The binder covers a helical surface of the regulatory protein RecX from Hyphomonadaceae, where aromatic and aliphatic side chains lie among serines and charged residues.

The target sequence is: MDMSESYDRNSFEDRFLRENQICSSACRHLADWALAHFGDRTEGEAYKRIVHSLAVSGADYAIDKVYKDLNSLGYTYRSEAVMRMYERFRRDAEIRYDVDHDIAA

The starting design, a 77-residue minibinder, is: MSEKERMREAMKRLARVLLEEILGFEDVKEYYTKDEKDGEKFAEELLKIAEEAESFEEFDRRVKETIRKRLRKFLEE

A model of the two together, with the target as the first chain:
Amino acid sequence: MDMSESYDRNSFEDRFLRENQICSSACRHLADWALAHFGDRTEGEAYKRIVHSLAVSGADYAIDKVYKDLNSLGYTYRSEAVMRMYERFRRDAEIRYDVDHDIAA
Amino acid sequence: MSEKERMREAMKRLARVLLEEILGFEDVKEYYTKDEKDGEKFAEELLKIAEEAESFEEFDRRVKETIRKRLRKFLEE
């Protein structure tokens, strides 16, 4: 039980923040996976921040960017495969988020 | 105080979180804005939505549309 205020009374704000955090985590992990393919890691932190910021616009933008970047480097991943990687990372982030908040209850 | 006031403050808080994530890093900011003046305009746009929206659903929709519009314009260039 949270001491400040009822968690349920602000359910939309909580869902908004939850979605943002889960998407952000998933996109950061997707970017890490993509970076493992890059030969030049000089701007790896910037790449992760950019991919993460696309979660604000929607995960599809992050997936599309990673797909196009890998394709430009000659990798043959299909867009669907990159989407499935994102979905795996998202599922992991959802579990972690729910465990962290259930424990706080 | 009132439920409506709590909703308004929450929307302002959420808008500020998004603005910090986008405008708080030079490399991210360049993806959404053309220059400092455009960044100020972007911030004004999001805060105006937080002031005007009558529901979280309206806020969410308008914020995402505003951000997506800027991203699409940037990618087209």

Every structure and binding outcome here is a prediction, with no affinity measurement behind it. Each mutant carries a substitution in the binder and is compared with the current lead, initially the starting design.

What does R to E at position 6 do?

Predicted binding stays about the same. In helix 1, the binder's R6 sits near the like charge of target R9, and glutamate turns that pairing into a salt bridge. Binder contacts with target F12 and E13 are lost elsewhere, perhaps offsetting the gain.

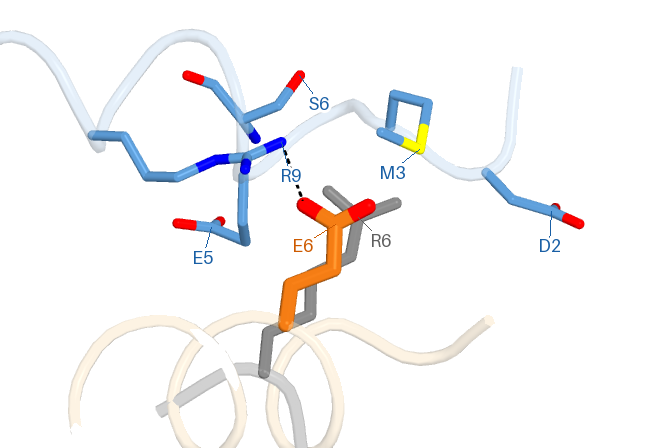
R to E at position 6 is shown near target E5 and R9, with the old side chain gray, the new one orange and target residues blue. Here and below, any dashes link polar atoms that lie close in one sampled model; a bond that most other predictions lack is treated as absent in the text.

How does L to I at position 14 fare?

The mutant matches the current lead in silico. The binder's L14, in helix 1, rests against target E13, F16 and L17. Isoleucine trades L17 for target F12, so a differently branched hydrocarbon appears to serve equally well.

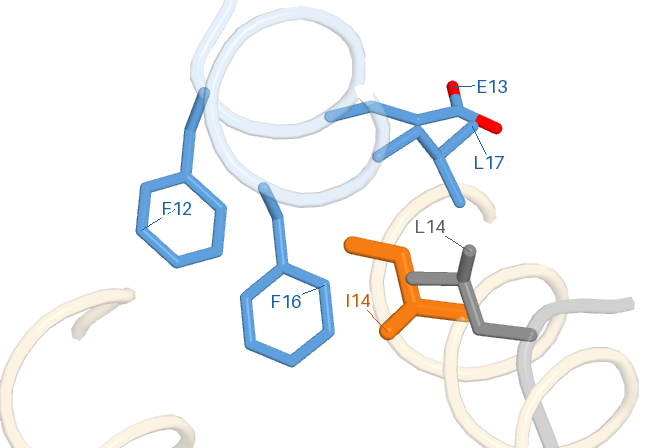
L to I at position 14 is shown with target F12, E13, F16 and L17.

What follows from Y to R at position 32?

Little change in binding is expected. The binder's Y32, in helix 2, lies against target S53 and hydrogen bonds to its side chain and backbone, whereas arginine finds no lasting partner. The binder shifts, and new contacts with target L17, S53 and S57 may compensate for those lost along helix 2.

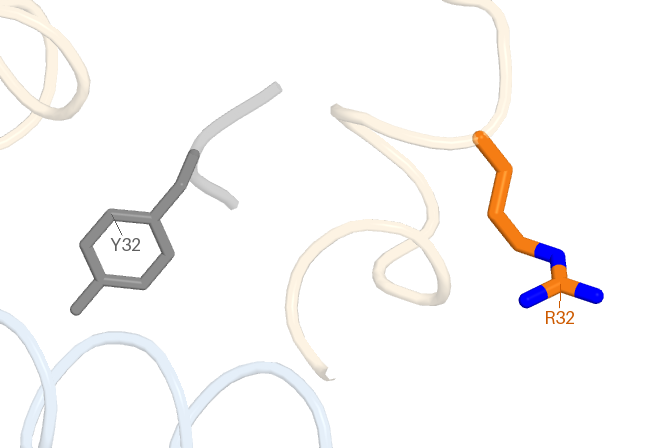
Y to R at position 32 is shown with the old binder laid onto the new pose.

Does V to N at position 28 alter predicted binding?

It makes no appreciable difference. The binder's V28, in helix 2, nestles against target R49 and S53, while the polar asparagine only grazes these and H52. New packing elsewhere, including binder I22 against target V56, may make up the difference.

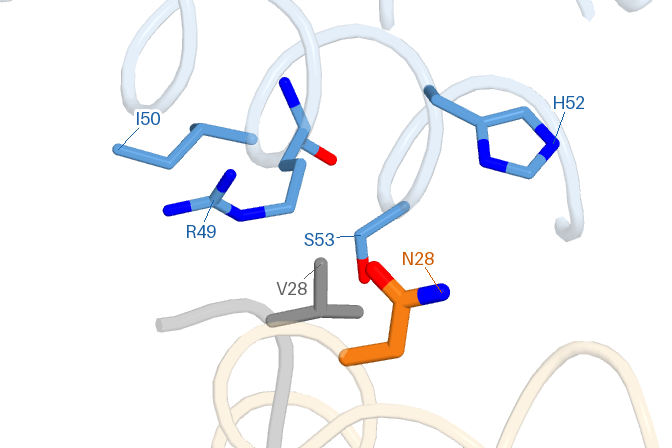
V to N at position 28 is shown with target R49, H52 and S53.

What about R to I at position 68?

The two designs are level in silico. The binder's R68, in helix 4, leans on target S57 and Y61 and hydrogen bonds to the S57 backbone. Isoleucine keeps the packing without the bond, suggesting that nonpolar contact suffices here.

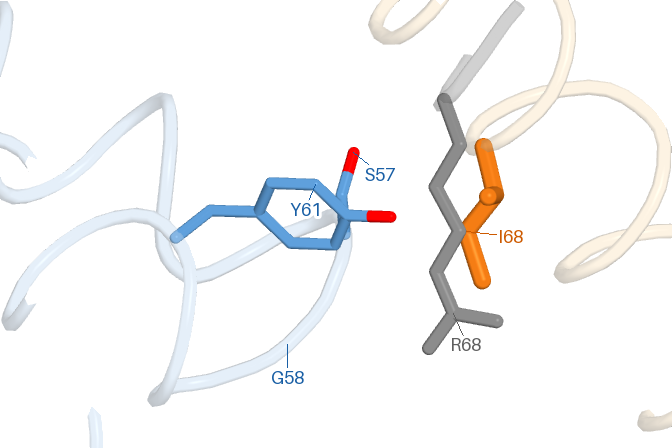
R to I at position 68 is shown with target S57, G58 and Y61.

What happens with L to V at position 14?

The mutant is predicted to bind about as well as the current lead. The shorter valine gives up target E13 and L17 but keeps F16 and gains F12. Hydrophobic contact with these rings seems to matter more than the exact side chain.

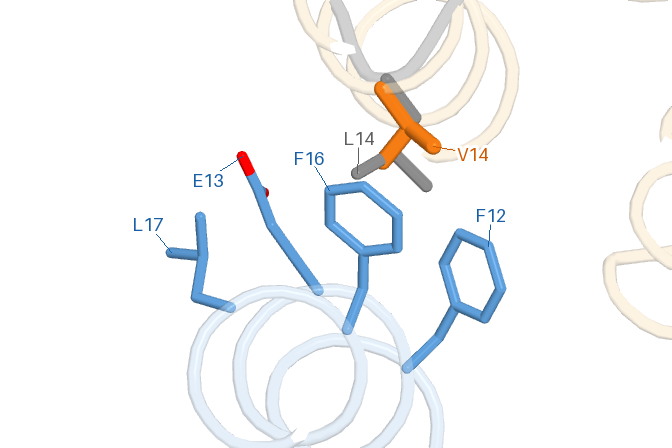
L to V at position 14 is shown with target F12, E13, F16 and L17.

How does D to S at position 27 compare?

It is expected to neither help nor hurt. The binder's D27, in helix 2, touches target A46 and forms a salt bridge with R49, and serine keeps neither. That bridge may contribute little, or a new one between binder E3 and target R9 may replace it.

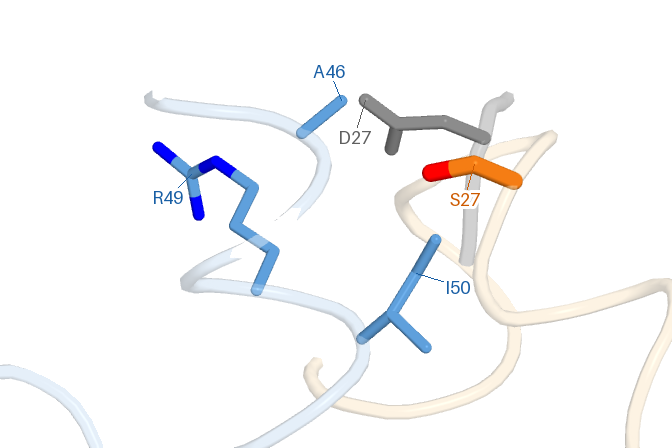
D to S at position 27 is shown with target A46, R49 and I50.

What comes of R to M at position 6?

Modelled binding is essentially unchanged. Methionine removes the like-charge pairing and lies against target R9. As with glutamate, binder A10 loses target E13 and binder D60 loses target F12, possibly cancelling any benefit.

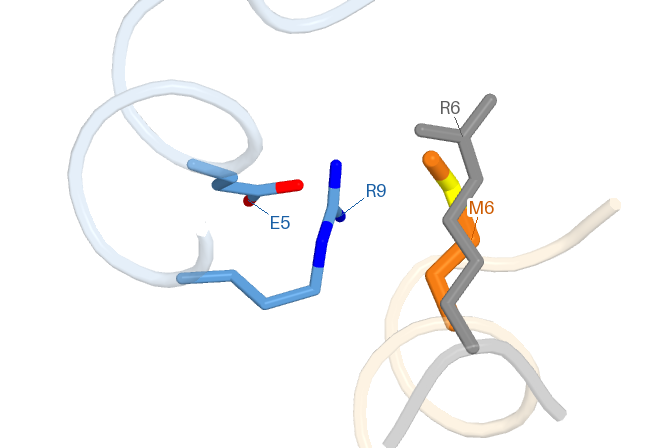
R to M at position 6 is shown with target E5 and R9.

What does D to F at position 60 do?

The mutant underperforms in silico, so the starting design remains the current lead. The binder's D60, in helix 4, sits against target F12, whereas phenylalanine meets F16 instead. An aromatic pairing looks reasonable, and the contacts do not clearly explain the decline.

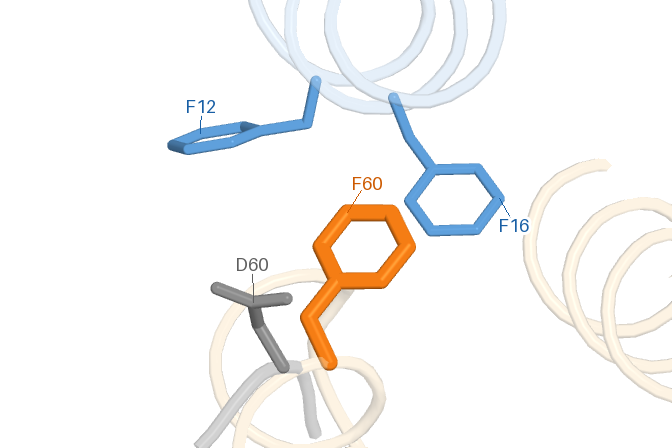
D to F at position 60 is shown with target F12 and F16.

How does I to L at position 22 fare?

This mutant is predicted to bind better and becomes the current lead, carrying L22 forward. In helix 1, the binder's I22 only brushes target V56, but leucine settles against both V56 and S53. Leucine branches farther from the backbone, which probably puts its bulk within better reach of this patch. Binder V28 also gains target I50, and binder L75 gains target Y61.

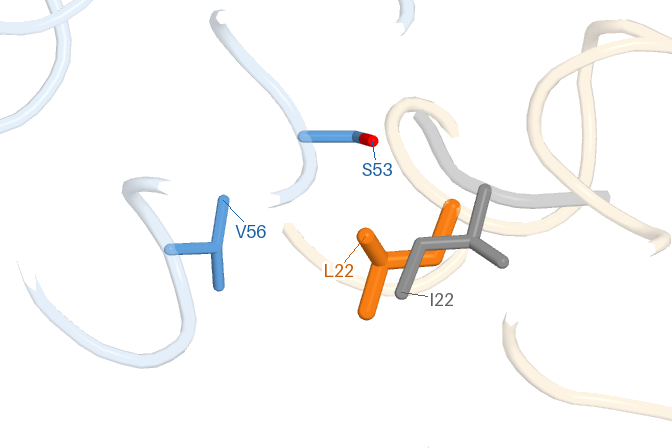
I to L at position 22 is shown with target S53 and V56.

What follows from L to G at position 22?

The substitution is expected to hurt badly. Glycine removes the side chain that meets target S53 and V56, and the binder can no longer be placed reliably. Lost packing is a likely cause, and glycine's flexibility may also weaken the helix.

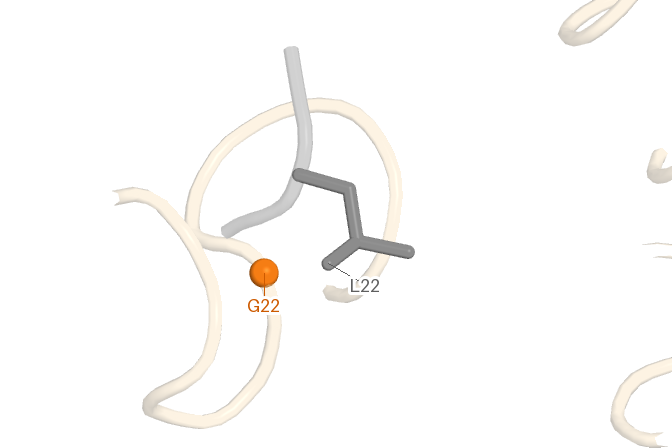
L to G at position 22 is shown with the old binder laid onto the new pose.

What about L to E at position 14?

Predicted binding is far worse. In the current lead, L14 contacts target F12, E13, F16 and L17, of which glutamate retains only F16. The binder shifts, losing the salt bridge from its R13 to target E13 and the hydrogen bond from its E21 to target N20. Since isoleucine and valine are tolerated, the likely problem is a negative charge in a greasy patch beside target E13.

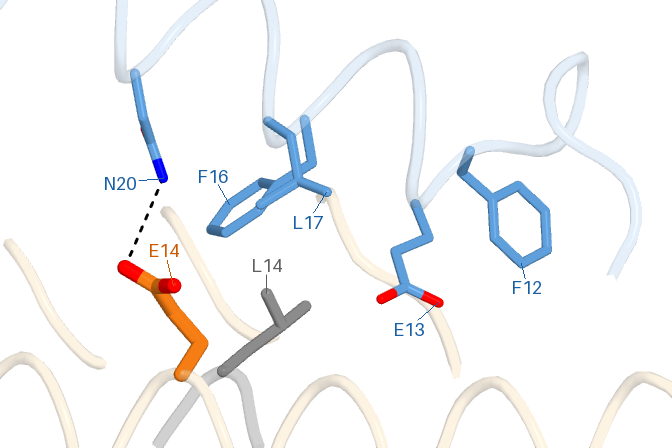
L to E at position 14 is shown with target F12, E13, F16, L17 and N20.

What happens with V to E at position 28?

The mutant underperforms by a wide margin in silico. The current lead's V28 fits against target R49, I50 and S53, while glutamate keeps only R49, without forming a salt bridge. Neutral asparagine is tolerated in the starting design, so the cost may come from partly burying a charge or from the longer side chain.

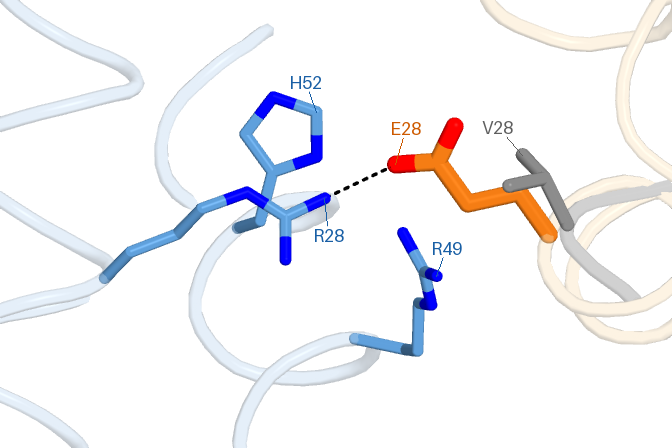
V to E at position 28 is shown with target R28, R49 and H52, with the old binder laid onto the new pose.

Does R to S at position 6 alter predicted binding?

The mutant is on a par with the current lead. Serine removes the positive charge near target R9 and makes no persistent contact of its own, suggesting that the repulsion costs little.

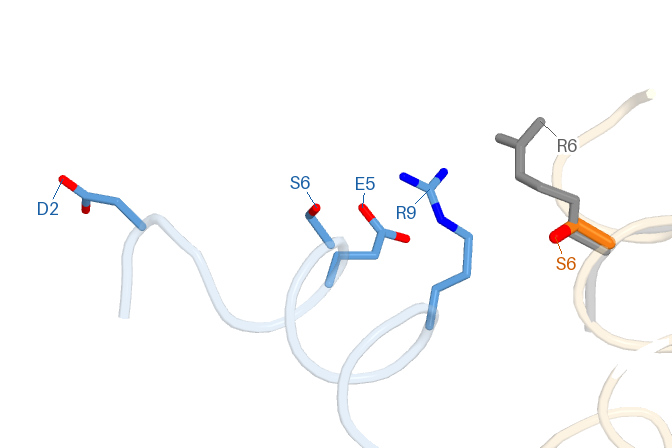
R to S at position 6 is shown with target E5, S6 and R9.

How does D to F at position 60 compare with binder L22 in place?

It is predicted to bind much worse than the current lead. The side chain again moves from target F12 to F16, while binder L14 loses target F12 and binder L75 loses target Y61. The bulky ring may disturb the fit of its neighbours.

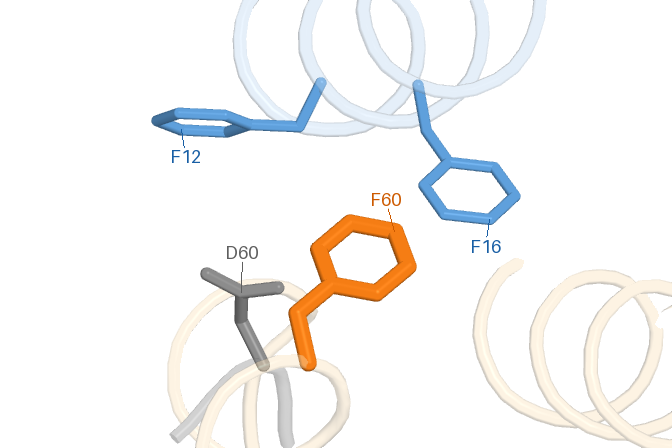
D to F at position 60 is shown beside target F12 and F16.

And what does R to E at position 6 do alongside binder L22?

The computed outcome is about even. This time glutamate only skims target N10 and forms no bridge to R9. Positive, negative, nonpolar and small polar side chains all behave alike here, so the position appears peripheral.

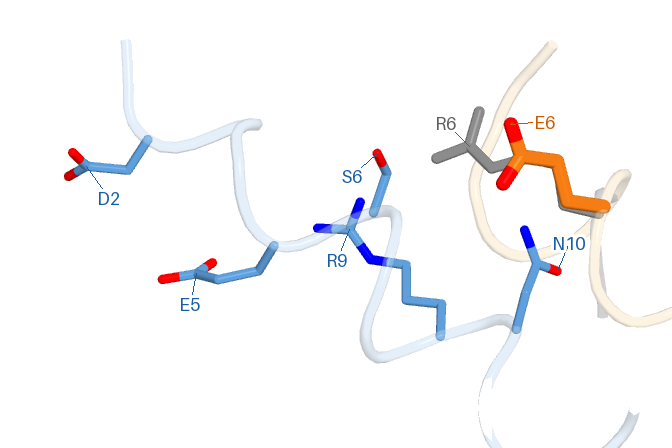
R to E at position 6 is shown with target R9 and N10.

What comes of F to D at position 56?

A large loss of binding is expected. The current lead's F56, in helix 4, lies against target R9 and F12, and with aspartate no dependable binding arrangement emerges. A small charged group probably cannot replace the ring's broad nonpolar contact.

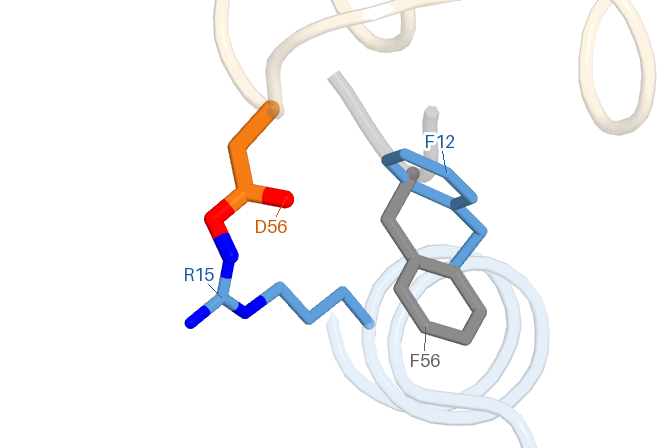
F to D at position 56 is shown with target F12 and R15, with the old binder laid onto the new pose.

How does F to W at position 59 fare?

The mutant outperforms the current lead in silico, and the substitution is kept. In the L22 design, the binder's F59 in helix 4 makes only glancing contact with target F12. Tryptophan engages both F12 and F16, its larger ring system plausibly filling space that phenylalanine leaves open.

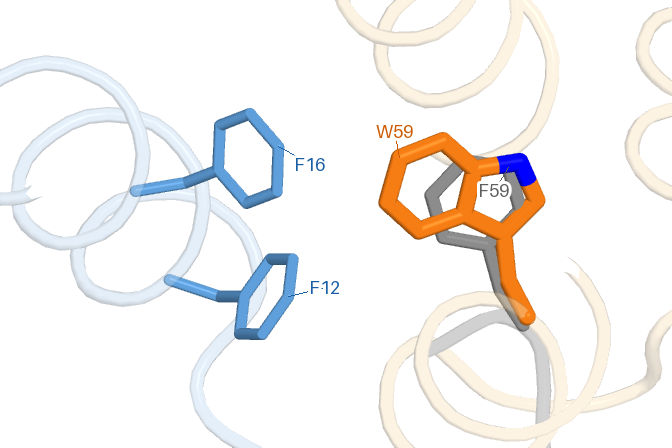
F to W at position 59 is shown with target F12 and F16.

Which design comes out best overall?

It combines I to L at position 22 with F to W at position 59, and is predicted to bind far better than the start, with a confidently modelled interface.

Its sequence is: MSEKERMREAMKRLARVLLEELLGFEDVKEYYTKDEKDGEKFAEELLKIAEEAESFEEWDRRVKETIRKRLRKFLEE

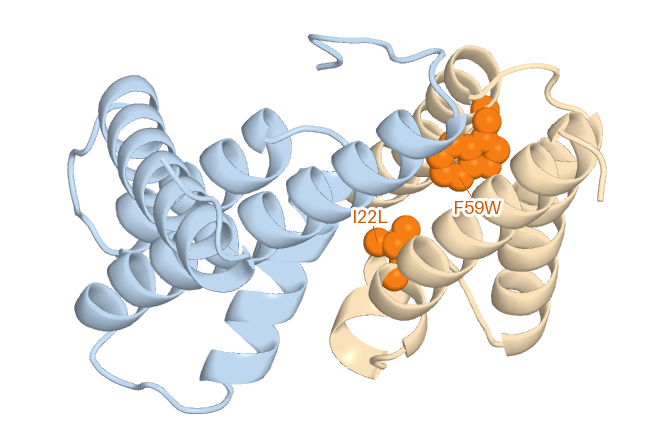
The whole final complex is shown with the target pale blue, the binder pale orange and the side chains that differ from the start as orange spheres.

What does this target want from a binder?

The predictions favor well-fitted hydrophobic side chains over two patches. Around target F12 and F16, they favor an aliphatic residue at binder position 14, phenylalanine at 56 and tryptophan at 59. Around target I50, S53 and V56, they favor leucine at binder position 22, supported by an uncharged residue such as valine at 28.

Polar contacts surround this packing, but those of binder D27, Y32 and R68 can each be given up in the starting design at little predicted cost, and binder position 6 accepts varied chemistry. The changes to avoid are acidic residues at binder positions 14, 28 and 56, glycine at 22, and phenylalanine in place of aspartate at 60.